Interviewer: The target is a RelE/ParE family toxin from a Raoultibacter type II toxin-antitoxin system.

Target sequence: MTVVKRTGTFNENVLAKVDSIRVLNEIERKIILLETVPSLGANDLPASIQHRFGTNVRRIVCPPFLIIYEYFEDADVVIVYDLIHGRQAY

Starting nanobody, numbered sequentially along the chain: QVQLVESGGGLVQAGGSLRLSCAASGFTSDILLMAWYRQAPGKEREWVAAIISIDGETRYADSVKGRFTISRDNAKNTVYLQMNSLKPEDTAVYYCNVYGRGPRGGRSDYWGQGTQVTVSA

Backbone model:
């Protein structure tokens, strides 16, 4: 089973930006899925986001947010980098 | 400038021990994952062990579990590989691998030059 770790930035932005229990539960549900499907997110992020996070990041949409993460296949580890608003990504 | 400097390799008899070190410098922040890889002559490079910077959790390839221990010194950005009960099949060049943010701001995969480990029967 894939190990999933969250950065401090992600945790802080969940606390600061998510004010709906429904959205919070959906975010948590997606994070749990990464333990079994680490390639779940799409890798179609724009260059501005790749500059911030690297070229190998993936995203999961949890409206109105994106979960930005990376999968390190050899060690079977996911690091969840950030939660950003979808309008700020594109 | 990012630098990774491995040390601690050498020649050792089977059953012996070695401790590898990798000193990392030049990263602006976020070292996320530190790892060791190895490449034996005529084989593809293979992952050996990793340590996750967030909480220090460690991961190992099946071939080294119970014999090798990865650790790090956060104050020095140095990762170690303690290799015990060495076998001839552990003979390889060992590479330090760091995933982090360099001077140019993007996260990247950085490699050392490697250190030779030779285990004689």
């Amino acid at each position: 089973m894939t190990v999933v770790k969250r950065t401090g930035t992600f945790n802080e932005n969940v606390l600061a930006k998510v004010d709906s229990i429904r959205v919070l539960n959906e975010i948590e549900r997606k994070i749990i899925l990464l333990e079994t499907v680490p390639s779940l997110g799409a890798n179609d992020l724009p260059a501005s986001i790749q500059h911030r996070f690297g070229t190998n990041v993936r995203r999961i949409v949890c409206p109105p947010f994106l979960i930005i993460y990376e999968y390190f296949e050899d060690a079977d580890v996911v690091i969840v980098y950030d939660l950003i608003h979808g309008r700020q990504a594109y | 400038q990012v630098q990774l400097v491995e040390s601690g390799g050498g020649l050792v008899q089977a059953g012996g021990s070695l401790r590898l070190s990798c000193a990392a410098s030049g990263f602006t922040s976020d070292i996320l994952l530190m790892a060791w890889y190895r490449q034996a002559p005529g084989k593809e490079r293979e992952w050996v062990a990793a340590i996750i910077s967030i909480d220090g959790e460690t991961r190992y390839a099946d071939s080294v579990k119970g014999r090798f221990t990865i650790s790090r010194d956060n104050a020095k950005n140095t990762v170690y590989l303690q290799m015990n009960s060495l076998k001839p099949e552990d003979t390889a060049v060992y590479y330090c691998n760091v995933y982090g943010r360099g001077p140019r701001g993007g996260r990247s995969d950085y490699w050392g030059q490697g250190t030779q480990v030779t285990v004689s029967a």

Designer: All structures and binding changes here are computed rather than measured, with each outcome reflecting how a structure prediction model scores that variant's interface.

Interviewer: What does I52N do in the binder's CDR2?

Designer: Predicted affinity is far lower, so the starting design remains our template, the best design so far. I52 rests against target K5 and V77, whereas the mutant has no reliable placement. Polar asparagine probably suits that greasy contact poorly.

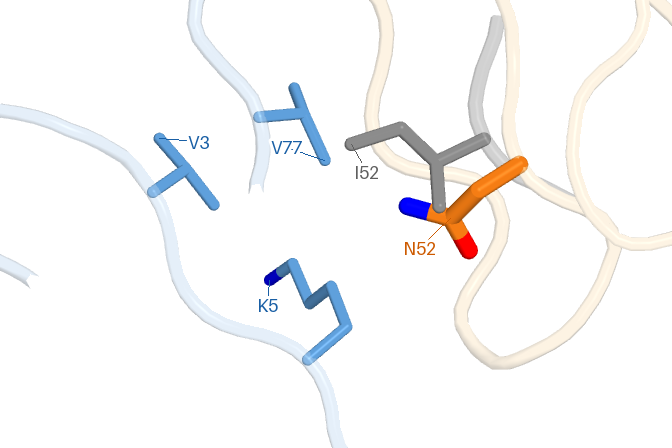
I52N beside target V3, K5 and V77, with the old side chain gray, the new one orange and target residues blue. In every panel, a dashed line is a polar contact in that particular model; the text goes by what most predictions agree on, which may be fewer bonds.

Interviewer: How about R59K in CDR2 with G106R in CDR3?

Designer: The score is about level, and the template stays. Lysine gives up R59's contact with target V3 and salt bridge to D76, but hydrogen-bonds to the backbones of A75 and D76. Binder R106 hydrogen-bonds to target H51 and meets G54. Gains and losses may cancel.

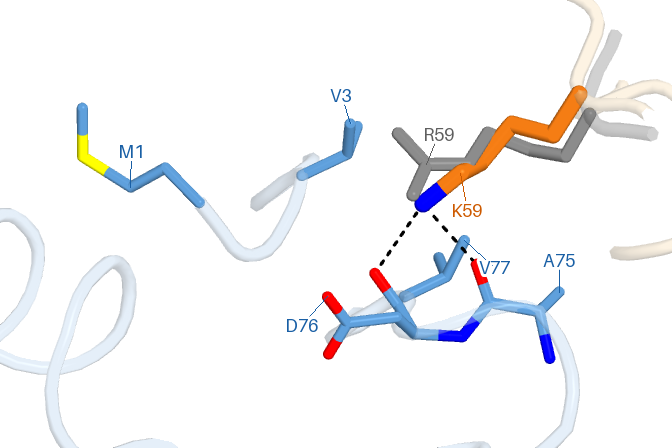
R59K with target M1, V3, A75, D76 and V77.

Interviewer: And A50D with E57I, both in CDR2?

Designer: That mutant is far inferior by the score and is dropped. Binder A50 only grazes target A75, while E57 touches target V3 and forms a salt bridge with K5. No convincing complex emerges after the swaps, so neither can be singled out.

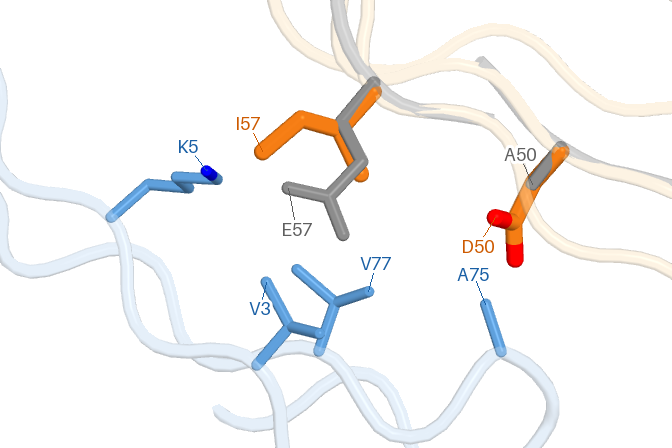
A50D and E57I overlaid on the earlier design's pose, near target V3, K5, A75 and V77.

Interviewer: What happens when D55R reverses a CDR2 charge?

Designer: Predicted affinity is much lower, and aspartate stays. Binder D55 forms a salt bridge with target K5. Arginine would put like charges together, which may explain why the mutant cannot be placed with confidence.

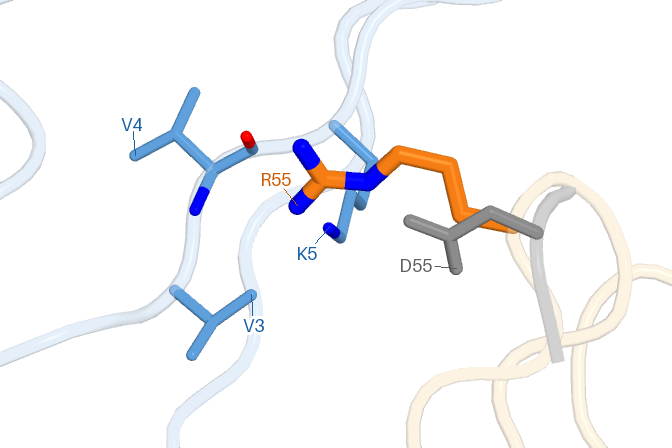
D55R overlaid on the earlier design's pose, near target V3, V4 and K5.

Interviewer: What about P103G and G106P in CDR3?

Designer: This mutant is superior by the score and becomes the template. Binder G106 merely brushes target H51, whereas proline lies against H51 and G54. Position 103 has no consistent contact either way, and binder R107 loosens from target Y81. Moving the proline may reshape the loop favorably, though the swaps' contributions cannot be separated.

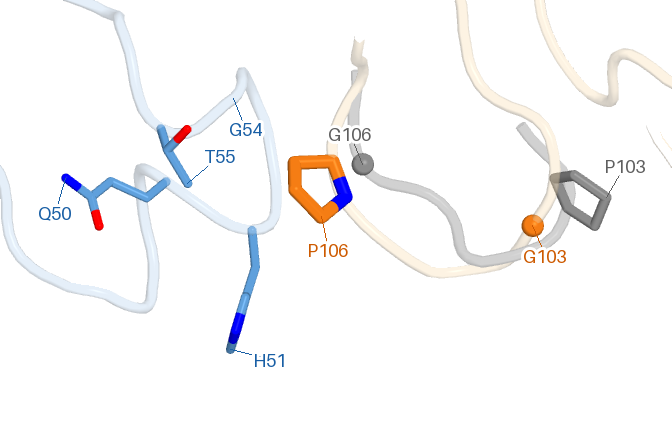
P103G and G106P with target Q50, H51, G54 and T55.

Interviewer: Back in CDR2, how does E57Y fare?

Designer: It is far inferior by the score, so glutamate remains. E57 sits against target V3 and pairs with K5, but the tyrosine mutant has no dependable binding mode. A bulky ring may fit poorly beside that strand.

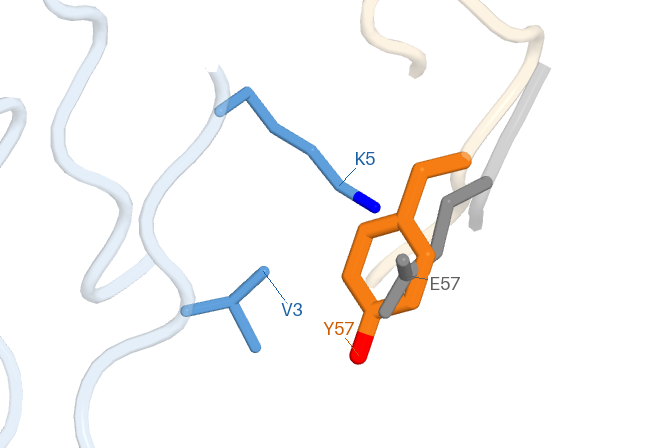
E57Y beside target V3 and K5.

Interviewer: And E57D together with R59W in the same loop?

Designer: Predicted affinity is far lower, and neither is kept. In the template, E57 pairs with target K5, while R59 touches target V3 and V77 and hydrogen-bonds to A75's backbone. The mutant's placement is uncertain. Aspartate preserves the charge, so its shorter reach or tryptophan's bulk could be responsible.

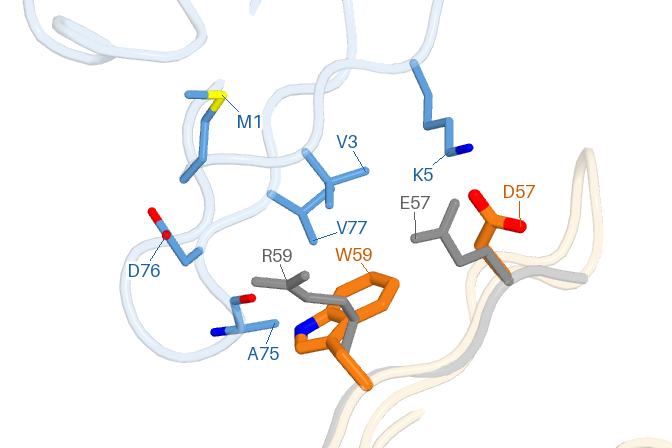
E57D and R59W overlaid on the earlier design's pose, near target V3, K5, A75, D76 and V77.

Interviewer: What do Y99L and R107F do in CDR3?

Designer: They leave the mutant far inferior by the score, and the template stands. Binder Y99 hydrogen-bonds to target E70 and leans on F72, while R107 skims target F53, G54 and Y81. Neither replacement offers E70 a polar partner, but without a trustworthy pose that explanation is tentative.

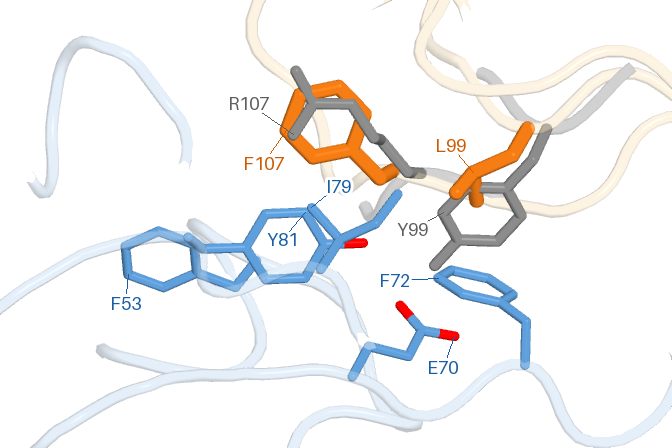
Y99L and R107F with target F53, E70, F72, I79 and Y81.

Interviewer: Suppose E57I in CDR2 comes with R101E in CDR3?

Designer: Predicted affinity is much lower, so both are discarded. Binder E57 pairs with target K5, and R101 hydrogen-bonds to the backbone of target R52. The mutant finds no clear position. Both mutants carrying E57I fare badly, but neither isolates it.

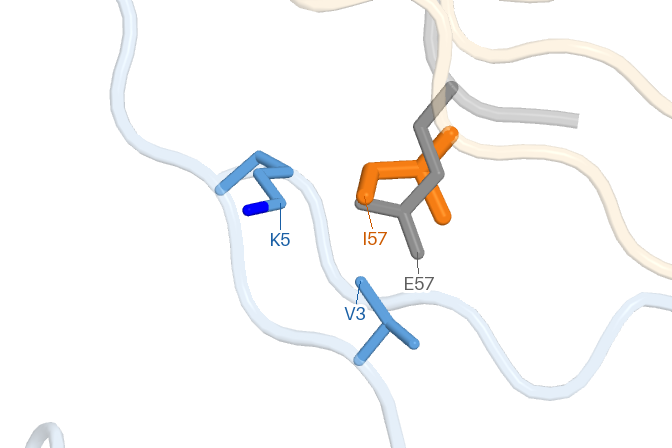
E57I beside target V3 and K5.

Interviewer: How about L33V in CDR1 with D55F in CDR2?

Designer: The pair is far inferior by the score and is set aside. Valine still touches target F72. Phenylalanine spreads over target K5, R6, T7 and I79, but the salt bridge from position 55 disappears, and binder I52 leaves K5. Broader packing apparently cannot replace that charge pairing, although valine may contribute to the loss.

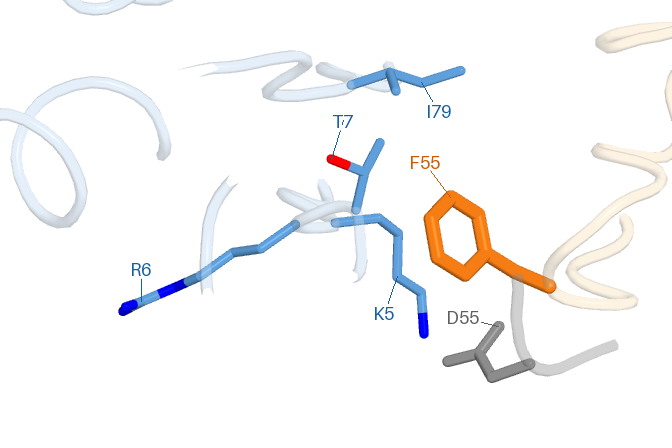
D55F with target K5, R6, T7 and I79.

Interviewer: What does Y99K do by itself in CDR3?

Designer: Predicted affinity is far higher, making this the template. Lysine keeps the contact with target F72 but loses tyrosine's hydrogen bond to E70. Binder R101 now lies against target F53 and Y81, and R107 against target E70, while P106 leaves target H51. A slimmer, positive side chain near acidic E70 may let its neighbors settle closer.

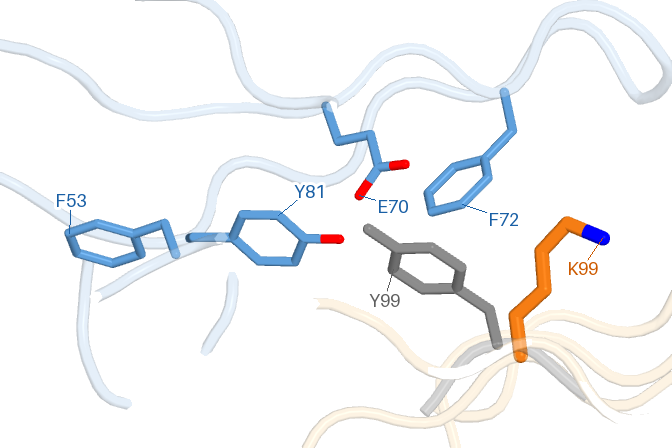
Y99K with target F53, E70, F72 and Y81.

Interviewer: And R101L with G102P, further along that loop?

Designer: The mutant is superior by the score, and both swaps carry forward. Leucine retains target Y81 but gives up arginine's packing and backbone hydrogen bond with F53. Proline covers F53 and Y81, where glycine has no lasting contact. Binder G103 gains a backbone hydrogen bond with target R52, while binder L32 and I54 reach target F72 and I79, respectively. A stiffer, nonpolar segment plausibly suits this aromatic patch.

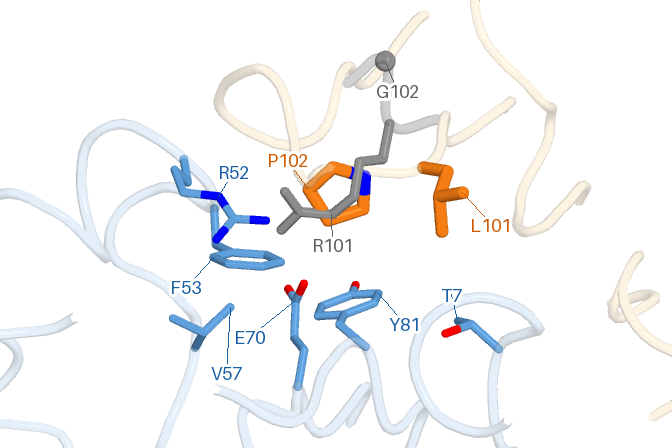
R101L and G102P with target R52, F53, E70 and Y81.

Interviewer: What about R59Y in CDR2?

Designer: Predicted affinity is far lower, so arginine stays. Tyrosine hydrogen-bonds to target K5 and keeps touching A75 and V77, but loses V3, the A75 backbone bond and the D76 salt bridge. The binder's framework Y37 also loses target D74, suggesting that the ring disturbs this whole edge.

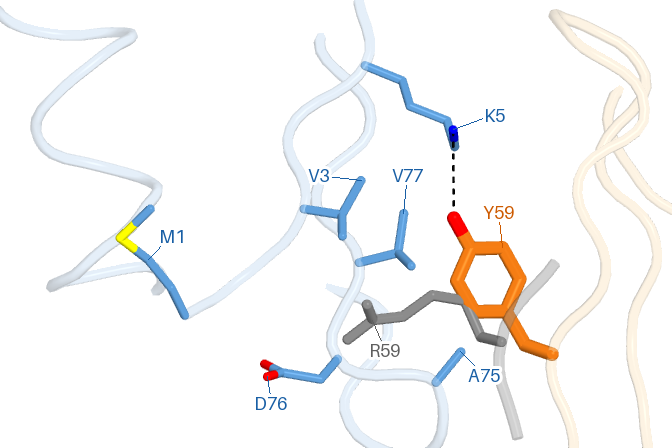
R59Y with target V3, K5, A75, D76 and V77.

Interviewer: How do G103Y and R107S fare in CDR3?

Designer: Together they are far inferior by the score, and neither is retained. Binder G103's backbone bonding to target R52 gives way to a glancing touch. Serine loses R107's salt bridge with target E70 and its contact with F72. Binder L32 and I54 shed contacts too. Either swap could account for the decline.

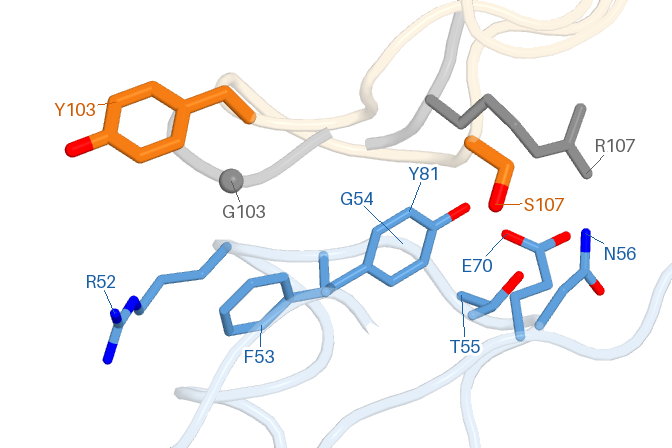
G103Y and R107S with target R52, F53, G54 and E70.

Interviewer: What happens with L32W in CDR1?

Designer: Predicted affinity is much lower, and leucine remains. Tryptophan keeps target I79 and Y81 but trades F72 for T7. Binder G103 and G105 lose their backbone bonds to target R52, so the larger ring may displace CDR3.

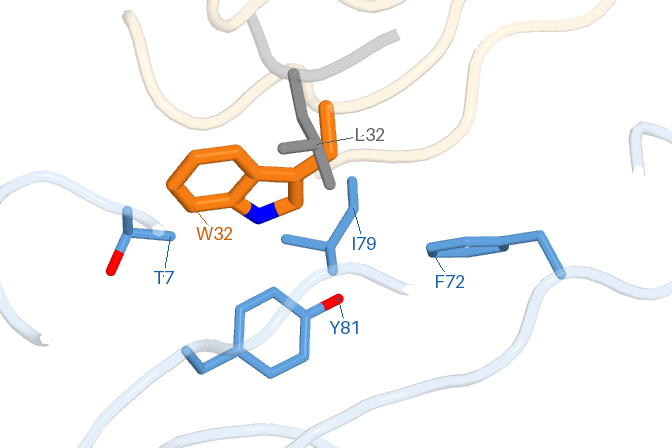
L32W with target T7, F72, I79 and Y81.

Interviewer: And E57N in CDR2?

Designer: Predicted affinity is essentially unchanged, and the template keeps glutamate. Asparagine still touches target K5, without the salt bridge or the V3 contact. The charge therefore seems dispensable in this template when a modest polar side chain replaces it.

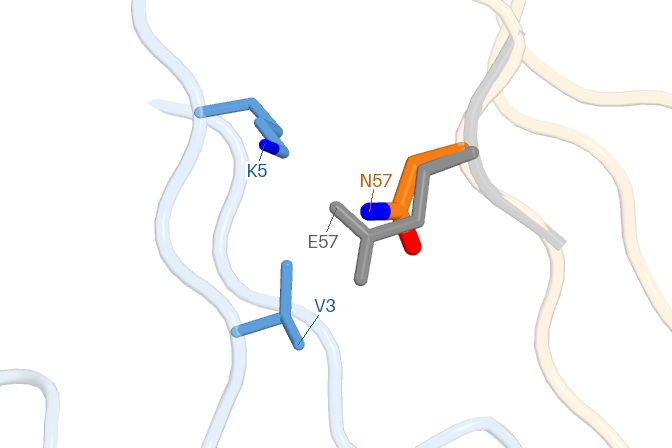
E57N beside target V3 and K5.

Interviewer: What about L33I in CDR1 with S108Q in CDR3?

Designer: This mutant is superior by the score and takes over as the template. Position 33 touches target F72 either way, and position 108 has no stable contact. Binder I52 loses target K5, R59 its salt bridge to target D76, and R107 its packing against target E70. These contacts do not explain the gain.

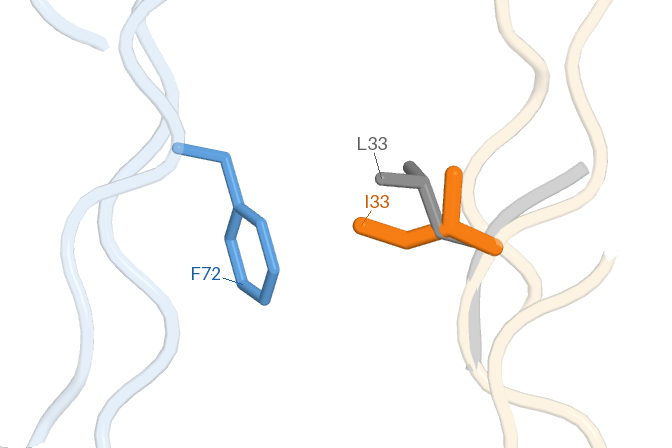
L33I beside target F72.

Interviewer: How does A50L with R59I fare in CDR2?

Designer: It roughly ties by the score, so the template stands. Leucine sits more fully against target A75 than alanine does. Isoleucine keeps target V3 but loses arginine's contacts with A75 and V77. Binder I52 regains target K5, while binder L32 and Y37 lose some packing. The changes may offset one another.

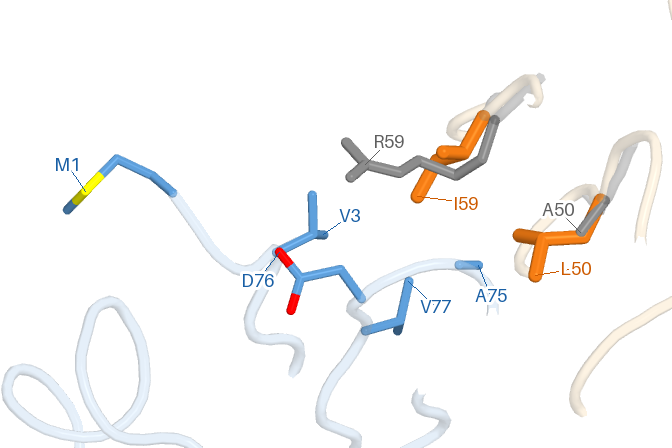
A50L and R59I with target M1, V3, A75, D76 and V77.

Interviewer: Which design is best overall?

Designer: The one carrying L33I, Y99K, R101L, G102P, P103G, G106P and S108Q. Its predicted affinity is far higher than the starting design's, and its interface is modelled with confidence.

Final sequence: QVQLVESGGGLVQAGGSLRLSCAASGFTSDILIMAWYRQAPGKEREWVAAIISIDGETRYADSVKGRFTISRDNAKNTVYLQMNSLKPEDTAVYYCNVKGLPGRGPRQDYWGQGTQVTVSA

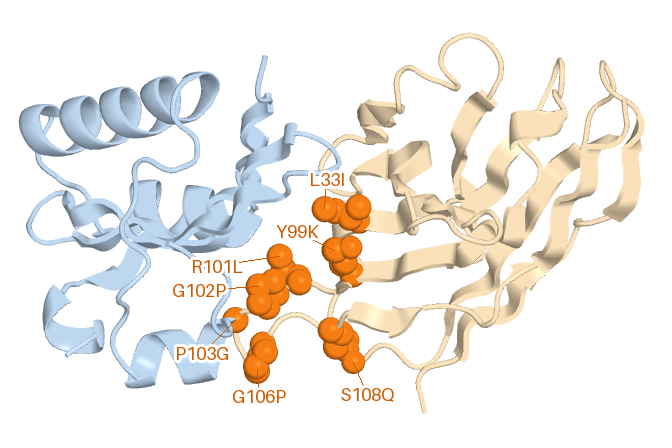
The final complex, with the target pale blue, the binder pale orange and side chains that differ from the start as orange spheres.

Interviewer: What does this target want from a binder?

Designer: The predictions favor nonpolar cover for target F53, F72, I79 and Y81, supplied by binder L32, I33, L101 and P102. They strongly prefer lysine to tyrosine at binder position 99, beside target F72. In the favored CDR3, R107 pairs with target E70, P106 meets target G54, and glycines 103 and 105 bond through their backbones to target R52.

In CDR2, they favor hydrophobic I52 against target V77 and acidic D55 beside target K5, with I54 covering target T7 and I79. Position 57 accepts glutamate or asparagine. Binder R59 and framework Y37 and W47 hold the target's loop around D74 and A75, though lysine or isoleucine at 59 is tolerated alongside another swap.

The predictions argue against asparagine at binder position 52, removing the acid at 55, and large aromatic rings at 32, 57 or 59. A new local contact seems worth little when it costs hydrogen bonds elsewhere in the interface.